# Reshaping a nanobody surface against an ArnR1-like winged helix domain

The target was an ArnR1-like winged helix-turn-helix domain-containing protein from Thermoplasmata, possibly a single domain of a longer chain. Winged helix-turn-helix folds are best known as DNA-binding modules. The binder was a nanobody, a single antibody domain that reaches its target mainly through three loops, CDR1, CDR2 and CDR3. Residues in both chains are numbered sequentially from the first one shown, not by an antibody scheme.

Target sequence: MADHHVMEKPDLYVVSRLLDRLWRQNGPMLKTRLQVASNINYDVFKKYLVWMTEHGLVRIEDSDDGHERVVLTQKGEQAYAKLINWINEVIHNRAPT

Starting nanobody: DVQLVESGGGLVQAGGSLRLSCAASGFTFSDSTMYWGRQAPGKGREWVSGIFAESNLKAYASSVKGRFTISRDNAKNTLYLQMNNLKPEDTALYYCVKRNWYDDEETGKEIPVNYWGQGTQVTVSS

Here is the predicted structure of the unmutated complex.
């Protein structure tokens, strides 16, 4: 079966890093600033931004200055929390403190 | 009617400790992600630490990691920041922050709104 549903499988550490930058930001973040803060080349960054938008983790806002800004959604905030918690509890094998 | 009232600030010598408290009301505290922010004289506001409601995940700015501990007591609707090994550069007005999500009826988009307390002053002398 040649199933060509080319579903990009994101690297969750990249998703987590993008969510972390947005989570720390108090308000909408310039798209270019998010890319720079994440240290991701533009072509890769675009793919992740599309994927995250399609899954409702972020949304894109056009502003009066003609620049796009990325806004973390409530779903994105919750996804970030679950992802980091799972990493801490399972992958790091740490006892709760 | 979100209300956030910070306390516990003061004057302390470098190397000392303080514990900040934030009494919260007007919302379901246990369901809320909470933050500490600070503002040094003549500088912009800086994110310090956050604690997520759902996961108890804690996050810290690199400048305070290992020295500050955020915590919460949901039974008392209170957010805490334990600050150890204080440095003069930690001098700032410290704010408790709650993020609300508001549905814009016209567009259907979520609008994030931050609520800030009045702040509590922390002064670290050398």

The structures and the rankings below were all computed by a structure prediction model; nothing was measured, and whether any of these designs binds is unknown.

The site centered on target Trp23, at the end of a helix that runs into the loop Gln25, Asn26 and Gly27. Beside it ran a second helix, offering Gln74 and Glu77, then Tyr80, Ala81 and Ile84, then Asn85 and Asn88. Strand residues Arg59, Val71 and Leu72 formed the other edge. The surface was therefore mixed: a greasy, aromatic middle, one prominent acid at Glu77, and a polar loop.

In the starting model, binder Tyr35 (CDR1) lay on Trp23 and hydrogen-bonded to Trp23 and Glu77. Phe52 (CDR2) covered Trp23, Tyr80 and Ala81, while Leu57 reached Ile84. In CDR3, Trp101 covered Leu72, Thr73 and Gln74 and hydrogen-bonded to Glu77. Lys109 sat close to Arg59, a pairing of like charges, and Glu110 bonded to Arg59 through its own backbone.

## Gly50 to Glu and Phe52 to Ile

The first design changed two CDR2 residues facing the Trp23 side of the site. Benchmarked against the starting nanobody, the Gly50 to Glu, Phe52 to Ile variant was predicted to rank lower for binding, so the start remained the working design. Gly50 had only grazed Trp23, whereas Phe52 had covered Trp23, Tyr80 and Ala81. The model gave no reliable placement for the variant, so its new contacts can't be read. A likely factor is that isoleucine has no aromatic ring to offer Trp23 and Tyr80.

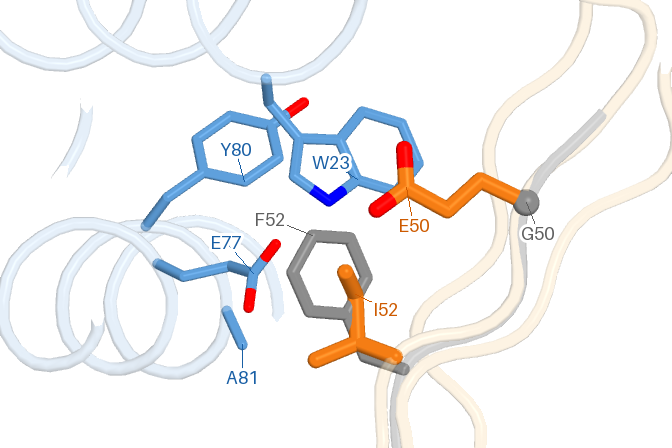
Gly50 to Glu and Phe52 to Ile, laid onto the earlier design's pose, with old side chains in gray, new ones in orange and target residues including Trp23, Tyr80 and Ala81 in blue. These views use one predicted model apiece and draw its polar contacts as dashes; the discussion ignores those that don't recur across predictions.

## Tyr35 to Pro and Phe52 to Asp

This design replaced Tyr35 in CDR1 and Phe52 in CDR2. I'd call the pair a predicted loser for binding the target, and the starting nanobody stayed in place. Tyr35 had hydrogen-bonded to Trp23 and Glu77, and Phe52 had covered the neighboring aromatic patch. No dependable arrangement emerged for the variant. Aspartate probably suited that patch poorly, since it swaps a greasy ring for a small negative charge.

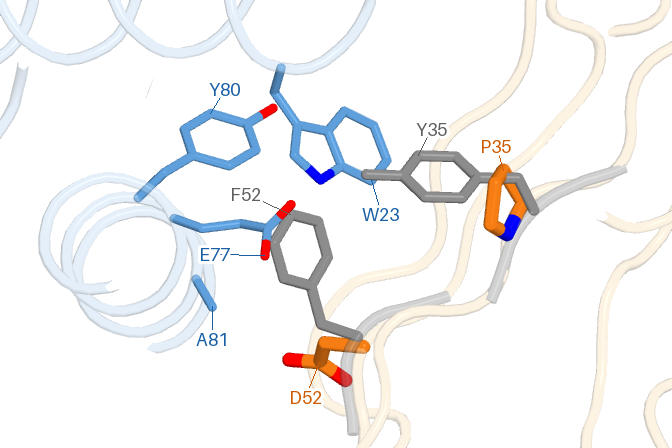
Tyr35 to Pro and Phe52 to Asp, laid onto the earlier design's pose, beside target Trp23, Glu77, Tyr80 and Ala81.

## Thr33 to His and Trp101 to Tyr

Here one mutation fell in CDR1 and one in CDR3. What the pair did, basically, was boost predicted binding, and the double mutant became the working design. Thr33 had only brushed Trp23; His33 lay against Glu77 and hydrogen-bonded to Gln78. Tyr101 let go of Leu72 and of the hydrogen bond to Glu77, but still lay against Thr73, Gln74 and Glu77. Elsewhere, Phe52 extended to Ile84 and Trp116 reached Asn26. The new polar contacts from His33 may have helped, though the two mutations can't be separated.

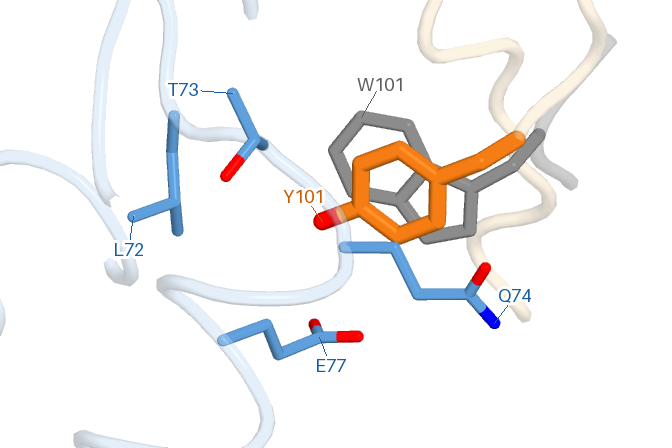
Trp101 to Tyr beside target Leu72, Thr73, Gln74 and Glu77.

## Ile51 to Val and Ile111 to Asp

The next design trimmed Ile51 in CDR2 and put an acid at position 111 in CDR3. With both installed, the binder was predicted to prove inferior, so the His33, Tyr101 version was kept. Ile51 had just touched Trp23, and Ile111 had just touched Arg59. An aspartate near Arg59 sounds attractive on charge alone, but the variant's pose was too uncertain to show whether they met. The contacts don't explain the loss.

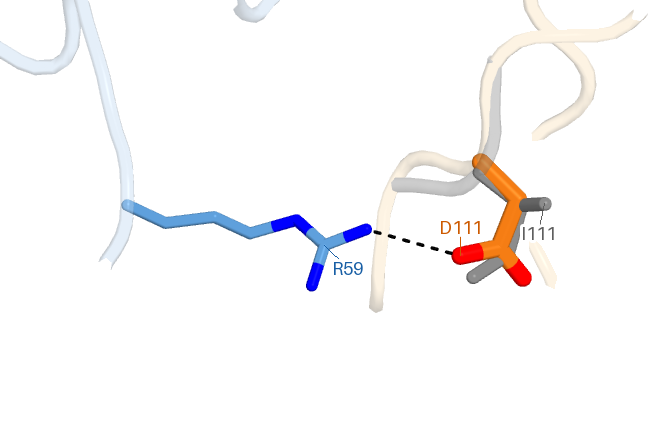
Ile111 to Asp near target Arg59.

## Ser55 to Gly and Tyr101 to His

This design removed the side chain of Ser55 in CDR2 and exchanged Tyr101 for histidine. Benchmarked against the working design, it was predicted to rank lower for binding, and nothing was carried forward. Ser55 had rested on Asn85, and Tyr101 on Thr73, Gln74 and Glu77. The replacement contacts couldn't be trusted. Histidine's smaller ring may have covered less of this stretch than tyrosine's, but the loss of Ser55 could also have contributed.

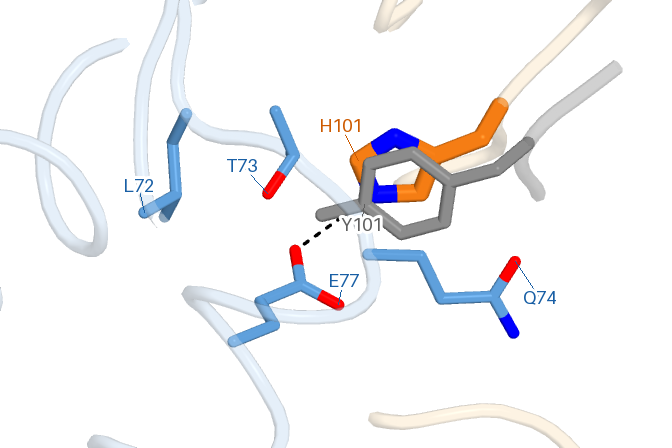
Tyr101 to His beside target Leu72, Thr73, Gln74 and Glu77.

## Leu57 to Tyr, Tyr101 to Ile and Ile111 to Arg

Three positions changed together, one in CDR2 and two in CDR3. I'd call the combination a heavy predicted loser for binding the target; the working design stood. Leu57 had lain against Ile84 and Asn88, Tyr101 against Thr73, Gln74 and Glu77, and Ile111 had skimmed Arg59. The model offered no firm pose for the triple mutant. One plausible contributor is isoleucine at 101, which lacks tyrosine's broad ring, but the blame can't be divided.

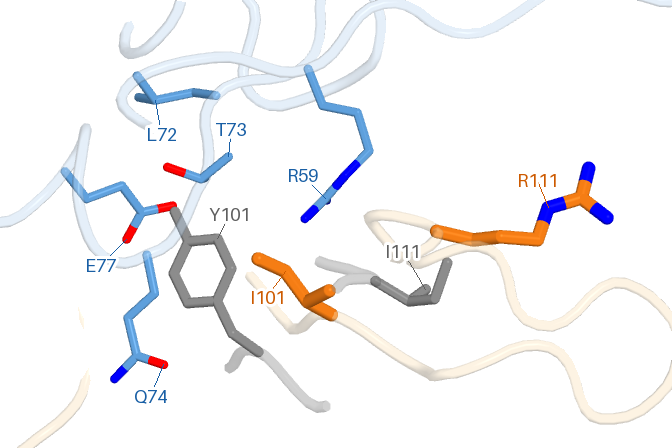
Tyr101 to Ile and Ile111 to Arg beside target residues including Arg59, Gln74 and Glu77.

## Tyr35 to Gln and Tyr101 to Met

This design returned to position 35 and tried a flexible, greasy chain at 101. What the pair did, basically, was reduce predicted binding, so the His33, Tyr101 version was retained. By this stage Tyr35 did no more than graze Asn26. Gln35 looked busier: it lay on Trp23, bonded to that residue's backbone and also bonded to Asn26. Arg99 gained a bond to Asn26 too. Against that, Met101 kept only Thr73, Phe52 lost Ile84 and Trp116 lost Asn26. The inference is that the added polar contacts didn't repay the lost coverage.

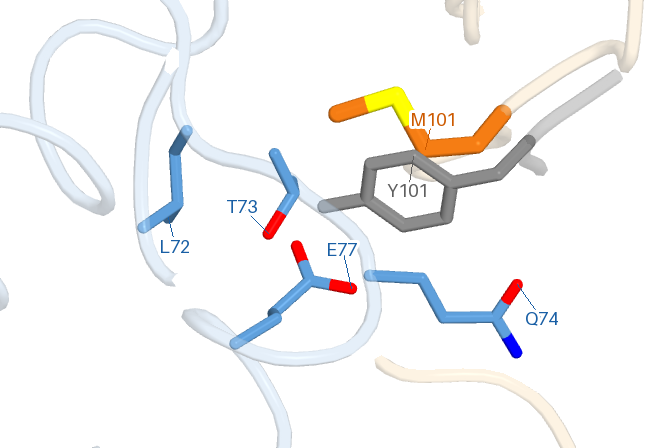
Tyr101 to Met beside target Leu72, Thr73, Gln74 and Glu77.

## Phe52 to Tyr, Arg99 to Leu and Asn114 to Leu

One CDR2 residue and two CDR3 residues changed here. With all three installed, the binder was predicted to prove far inferior, and the working design was unchanged. Arg99 had bonded to the backbone of Trp23 and Gln25 and formed a salt bridge with Glu77. Phe52 had covered Trp23, Tyr80, Ala81 and Ile84, while Asn114 had lightly met Asn26. The variant's placement was unreliable. Leucine can supply neither the charge nor the hydrogen bonds of arginine, a likely part of the cost.

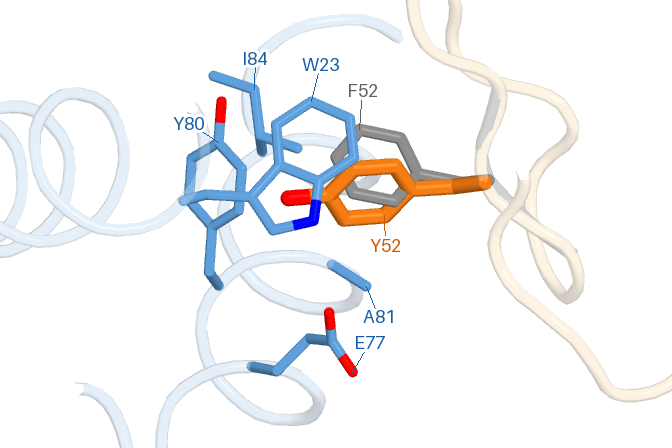
Phe52 to Tyr, laid onto the earlier design's pose, beside target residues including Trp23, Tyr80, Ala81 and Ile84.

## Tyr35 to His and Pro112 to Gln

This design paired a CDR1 mutation with one in CDR3. Benchmarked against the working design, it was predicted to rank far higher for binding, and it took over that role. His35 lay on Trp23, where Tyr35 had only grazed Asn26. Pro112 had rested on Val71; Gln112 instead bonded to the backbone of Gly27. Arg99 gained a bond to Asn26, though Trp116 lost its contact there. Glutamine's polar side chain plausibly suited the exposed loop better than proline, but either mutation could have driven the gain.

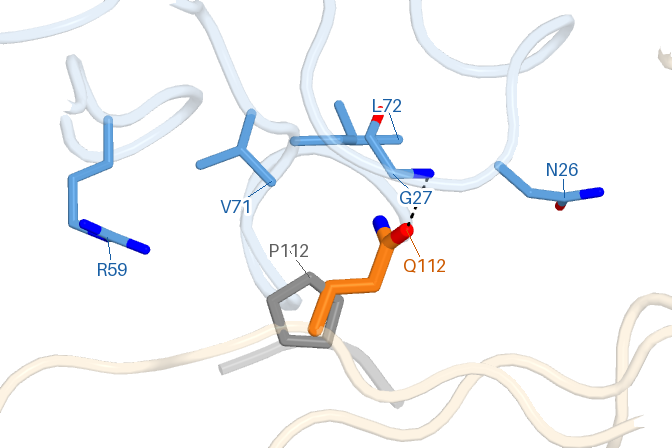
Pro112 to Gln beside target residues including Asn26, Gly27 and Val71.

## His35 to Tyr and Asn114 to Asp

Position 35 went back to tyrosine, this time with Gln112 present, and Asn114 became an acid. I'd call the pair a heavy predicted loser for binding the target, so His35 and Asn114 were kept. Tyr35 held no steady contact, whereas His35 had lain on Trp23. Asp114 brushed Asn26 and Gly27 much as asparagine had. Val97 and Arg99 both lost their hold on Asn26. The larger tyrosine may have fitted poorly here, but the acid's share is unresolved.

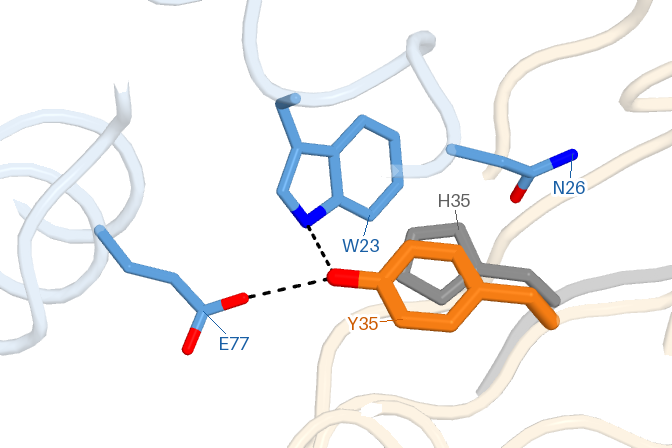
His35 to Tyr beside target Trp23, Asn26 and Glu77.

## Phe52 to Glu and Val97 to Ser

This design put a longer acid at 52 and a small polar residue at 97. What the pair did, basically, was reduce predicted binding, and the working design was kept. Glu52 held on to Ala81 alone, where Phe52 had also covered Trp23, Tyr80 and Ile84. Ser97 exchanged valine's contact with Asn26 for a hydrogen bond to it. Trp47 lost Trp23, and Arg99 lost Asn26. A charged chain was probably a poor stand-in for a ring on this greasy patch.

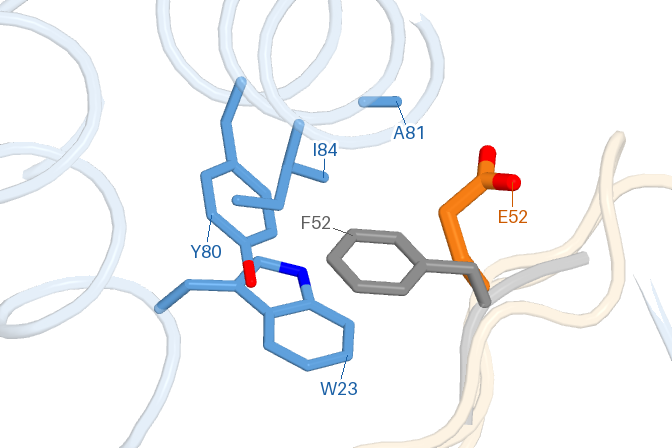
Phe52 to Glu beside target Trp23, Tyr80, Ala81 and Ile84.

## Leu57 to Thr, Gln112 to Asn and Asn114 to Asp

These mutations touched CDR2 once and CDR3 twice. With all three installed, the binder was predicted to prove far inferior, and none was adopted. Leu57 had covered Ile84 and Asn88, Gln112 had bonded to the backbone of Gly27, and Asn114 had brushed the same loop. No steady picture of the variant emerged. Threonine is smaller and less greasy than leucine, so it probably covered Ile84 less well, though that is only one of three changes.

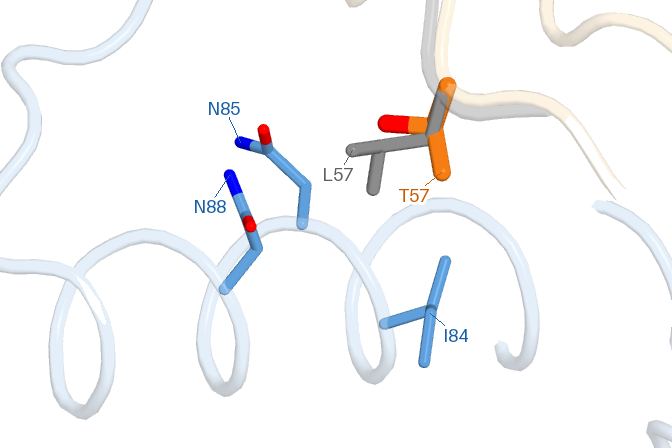
Leu57 to Thr, laid onto the earlier design's pose, beside target Ile84, Asn85 and Asn88.

## Val97 to Leu and Arg99 to Thr

Two nearby CDR3 residues changed in this design. Benchmarked against the working design, it was predicted to rank far lower for binding, so Val97 and Arg99 stayed. Val97 had lain against Asn26. Arg99 had lain on Trp23 and Asn26, bonded to Asn26 and to the backbone of Trp23 and Gln25, and paired its charge with Glu77. The new contacts couldn't be resolved. Threonine is short and uncharged, so it likely couldn't replace that network.

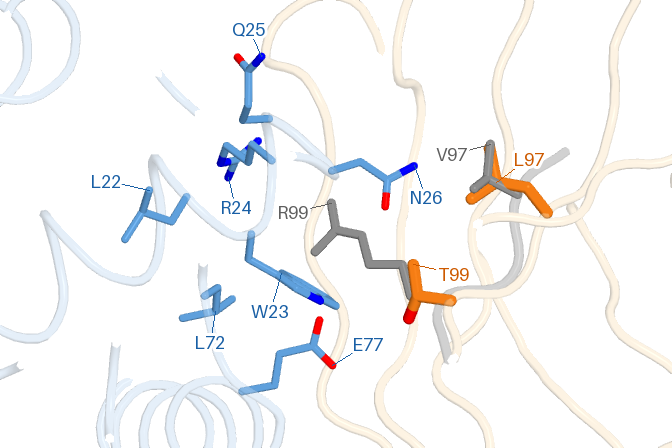
Val97 to Leu and Arg99 to Thr beside target residues including Trp23, Gln25, Asn26 and Glu77.

## His35 to Leu and Tyr101 to Lys

This design put a greasy chain at 35 and a positive one at 101. I'd call the pair a heavy predicted loser for binding the target; the working design held. His35 had lain on Trp23. Tyr101 had covered Thr73, Gln74 and Glu77, and by now also hydrogen-bonded to Glu77. Lysine might have been expected to attract that acid, but no trustworthy pose showed it doing so. It also lacks tyrosine's ring, which may have mattered more.

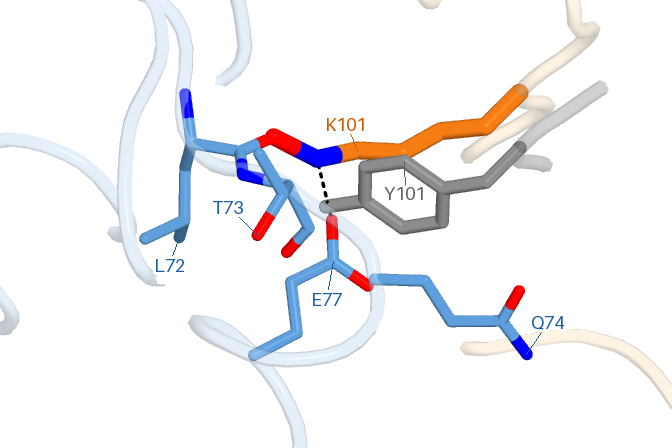
Tyr101 to Lys beside target Leu72, Thr73, Gln74 and Glu77.

## Ile51 to Val, Arg99 to Asn and Ile111 to Asp

The earlier pair at 51 and 111 came back with a third mutation, at Arg99. What the trio did, basically, was greatly reduce predicted binding, so the working design remained. Ile51 and Ile111 had made only light contact with Trp23 and Arg59, while Arg99 had linked Trp23, Gln25, Asn26 and Glu77. The model couldn't place the variant with confidence. Asparagine can hydrogen-bond, but it is shorter than arginine and has no charge for Glu77, a probable weakness.

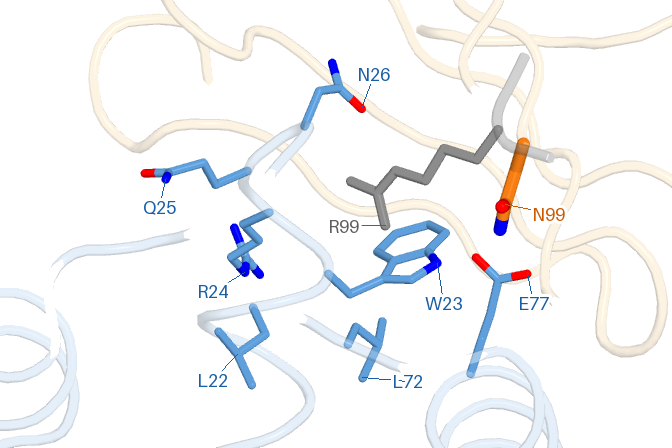
Arg99 to Asn, laid onto the earlier design's pose, beside target residues including Trp23, Gln25, Asn26 and Glu77.

## His33 to Thr and Ser55 to Gly

Position 33 returned to threonine while Ser55 again became glycine. With both installed, the binder was predicted to prove inferior, and His33 and Ser55 were kept. Thr33 still touched Trp23 but lost Glu77, and Arg99 lost its salt bridge to the same acid. Gly55 gave up Asn85, although neighboring Asn56 picked up a hydrogen bond there. Weaker engagement of Glu77 is a reasonable explanation, with the glycine's part unknown.

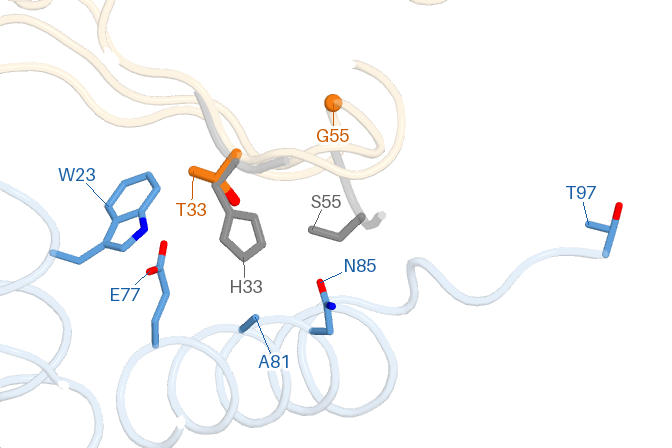
His33 to Thr and Ser55 to Gly beside target residues including Trp23, Glu77 and Asn85.

## Leu57 to Phe, Asp103 to Tyr and Asn114 to Gln

This design changed one CDR2 and two CDR3 residues. Benchmarked against the working design, it was predicted to rank higher for binding, and it became the new working design. Phe57 covered Trp23 and Ile84, giving up Asn88 but adding an aromatic surface. Gln114 lay against Asn26, which asparagine had only brushed. Tyr103, like Asp103, made no steady contact. Asn56 bonded to Asn85 and Trp116 regained Asn26, while Ser55 lost Asn85 and Val97 lost Asn26. Phe57's ring plausibly helped, but the credit remains shared.

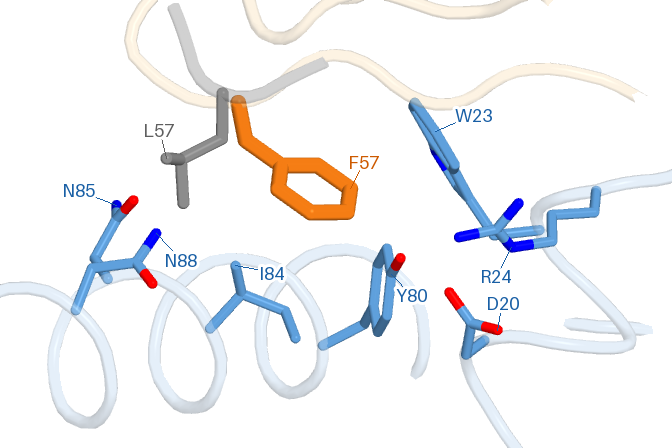
Leu57 to Phe beside target residues including Trp23, Tyr80, Ile84 and Asn88.

## The best design

The best design overall was this last one, predicted to rank far above the starting nanobody, with a confidently modelled interface. It carried His33, His35, Phe57, Tyr101, Tyr103, Gln112 and Gln114.

Final nanobody: DVQLVESGGGLVQAGGSLRLSCAASGFTFSDSHMHWGRQAPGKGREWVSGIFAESNFKAYASSVKGRFTISRDNAKNTLYLQMNNLKPEDTALYYCVKRNYYYDEETGKEIQVQYWGQGTQVTVSS

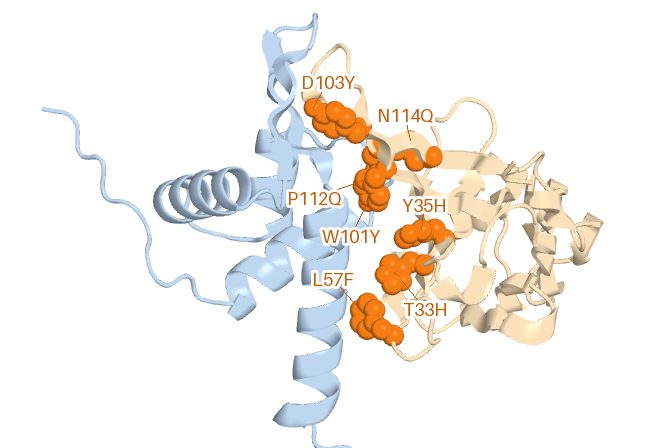
The whole final complex, with the target in pale blue, the binder in pale orange and the side chains that differ from the start as orange spheres.

## What this target wants from a binder

Every design changed at least two positions, so these lessons describe patterns, not isolated effects. The predictions favor aromatic coverage of the target's greasy center. Binder Phe52 served Trp23, Tyr80, Ala81 and Ile84, and designs replacing it with isoleucine, aspartate, glutamate or even tyrosine all ranked lower. At 57, phenylalanine appeared in a winning combination, while tyrosine and threonine appeared in losing ones.

Around Glu77, they favor His33 and Tyr101. Tyrosine at 101 entered with a gain over tryptophan, and histidine, isoleucine, methionine and lysine all came with losses. Arg99 looks worth protecting: it bonded to the backbone of Trp23 and Gln25 and to Asn26, and the designs with leucine, threonine or asparagine there all fell far behind. Its salt bridge to Glu77, seen in earlier models, was absent from the final interface.

At 35, histidine against Trp23 is the favored choice; proline, glutamine, leucine and a return to tyrosine all sat in losing designs. For the polar loop, the predictions favor uncharged side chains with reach, Gln112 for the backbone of Gly27 and Gln114 for Asn26. Shorter asparagine at 112, and leucine or aspartate at 114, came with losses. Near Arg59, neither an acid nor a base at 111 was in a successful design, so leaving Ile111 alone is the cautious choice.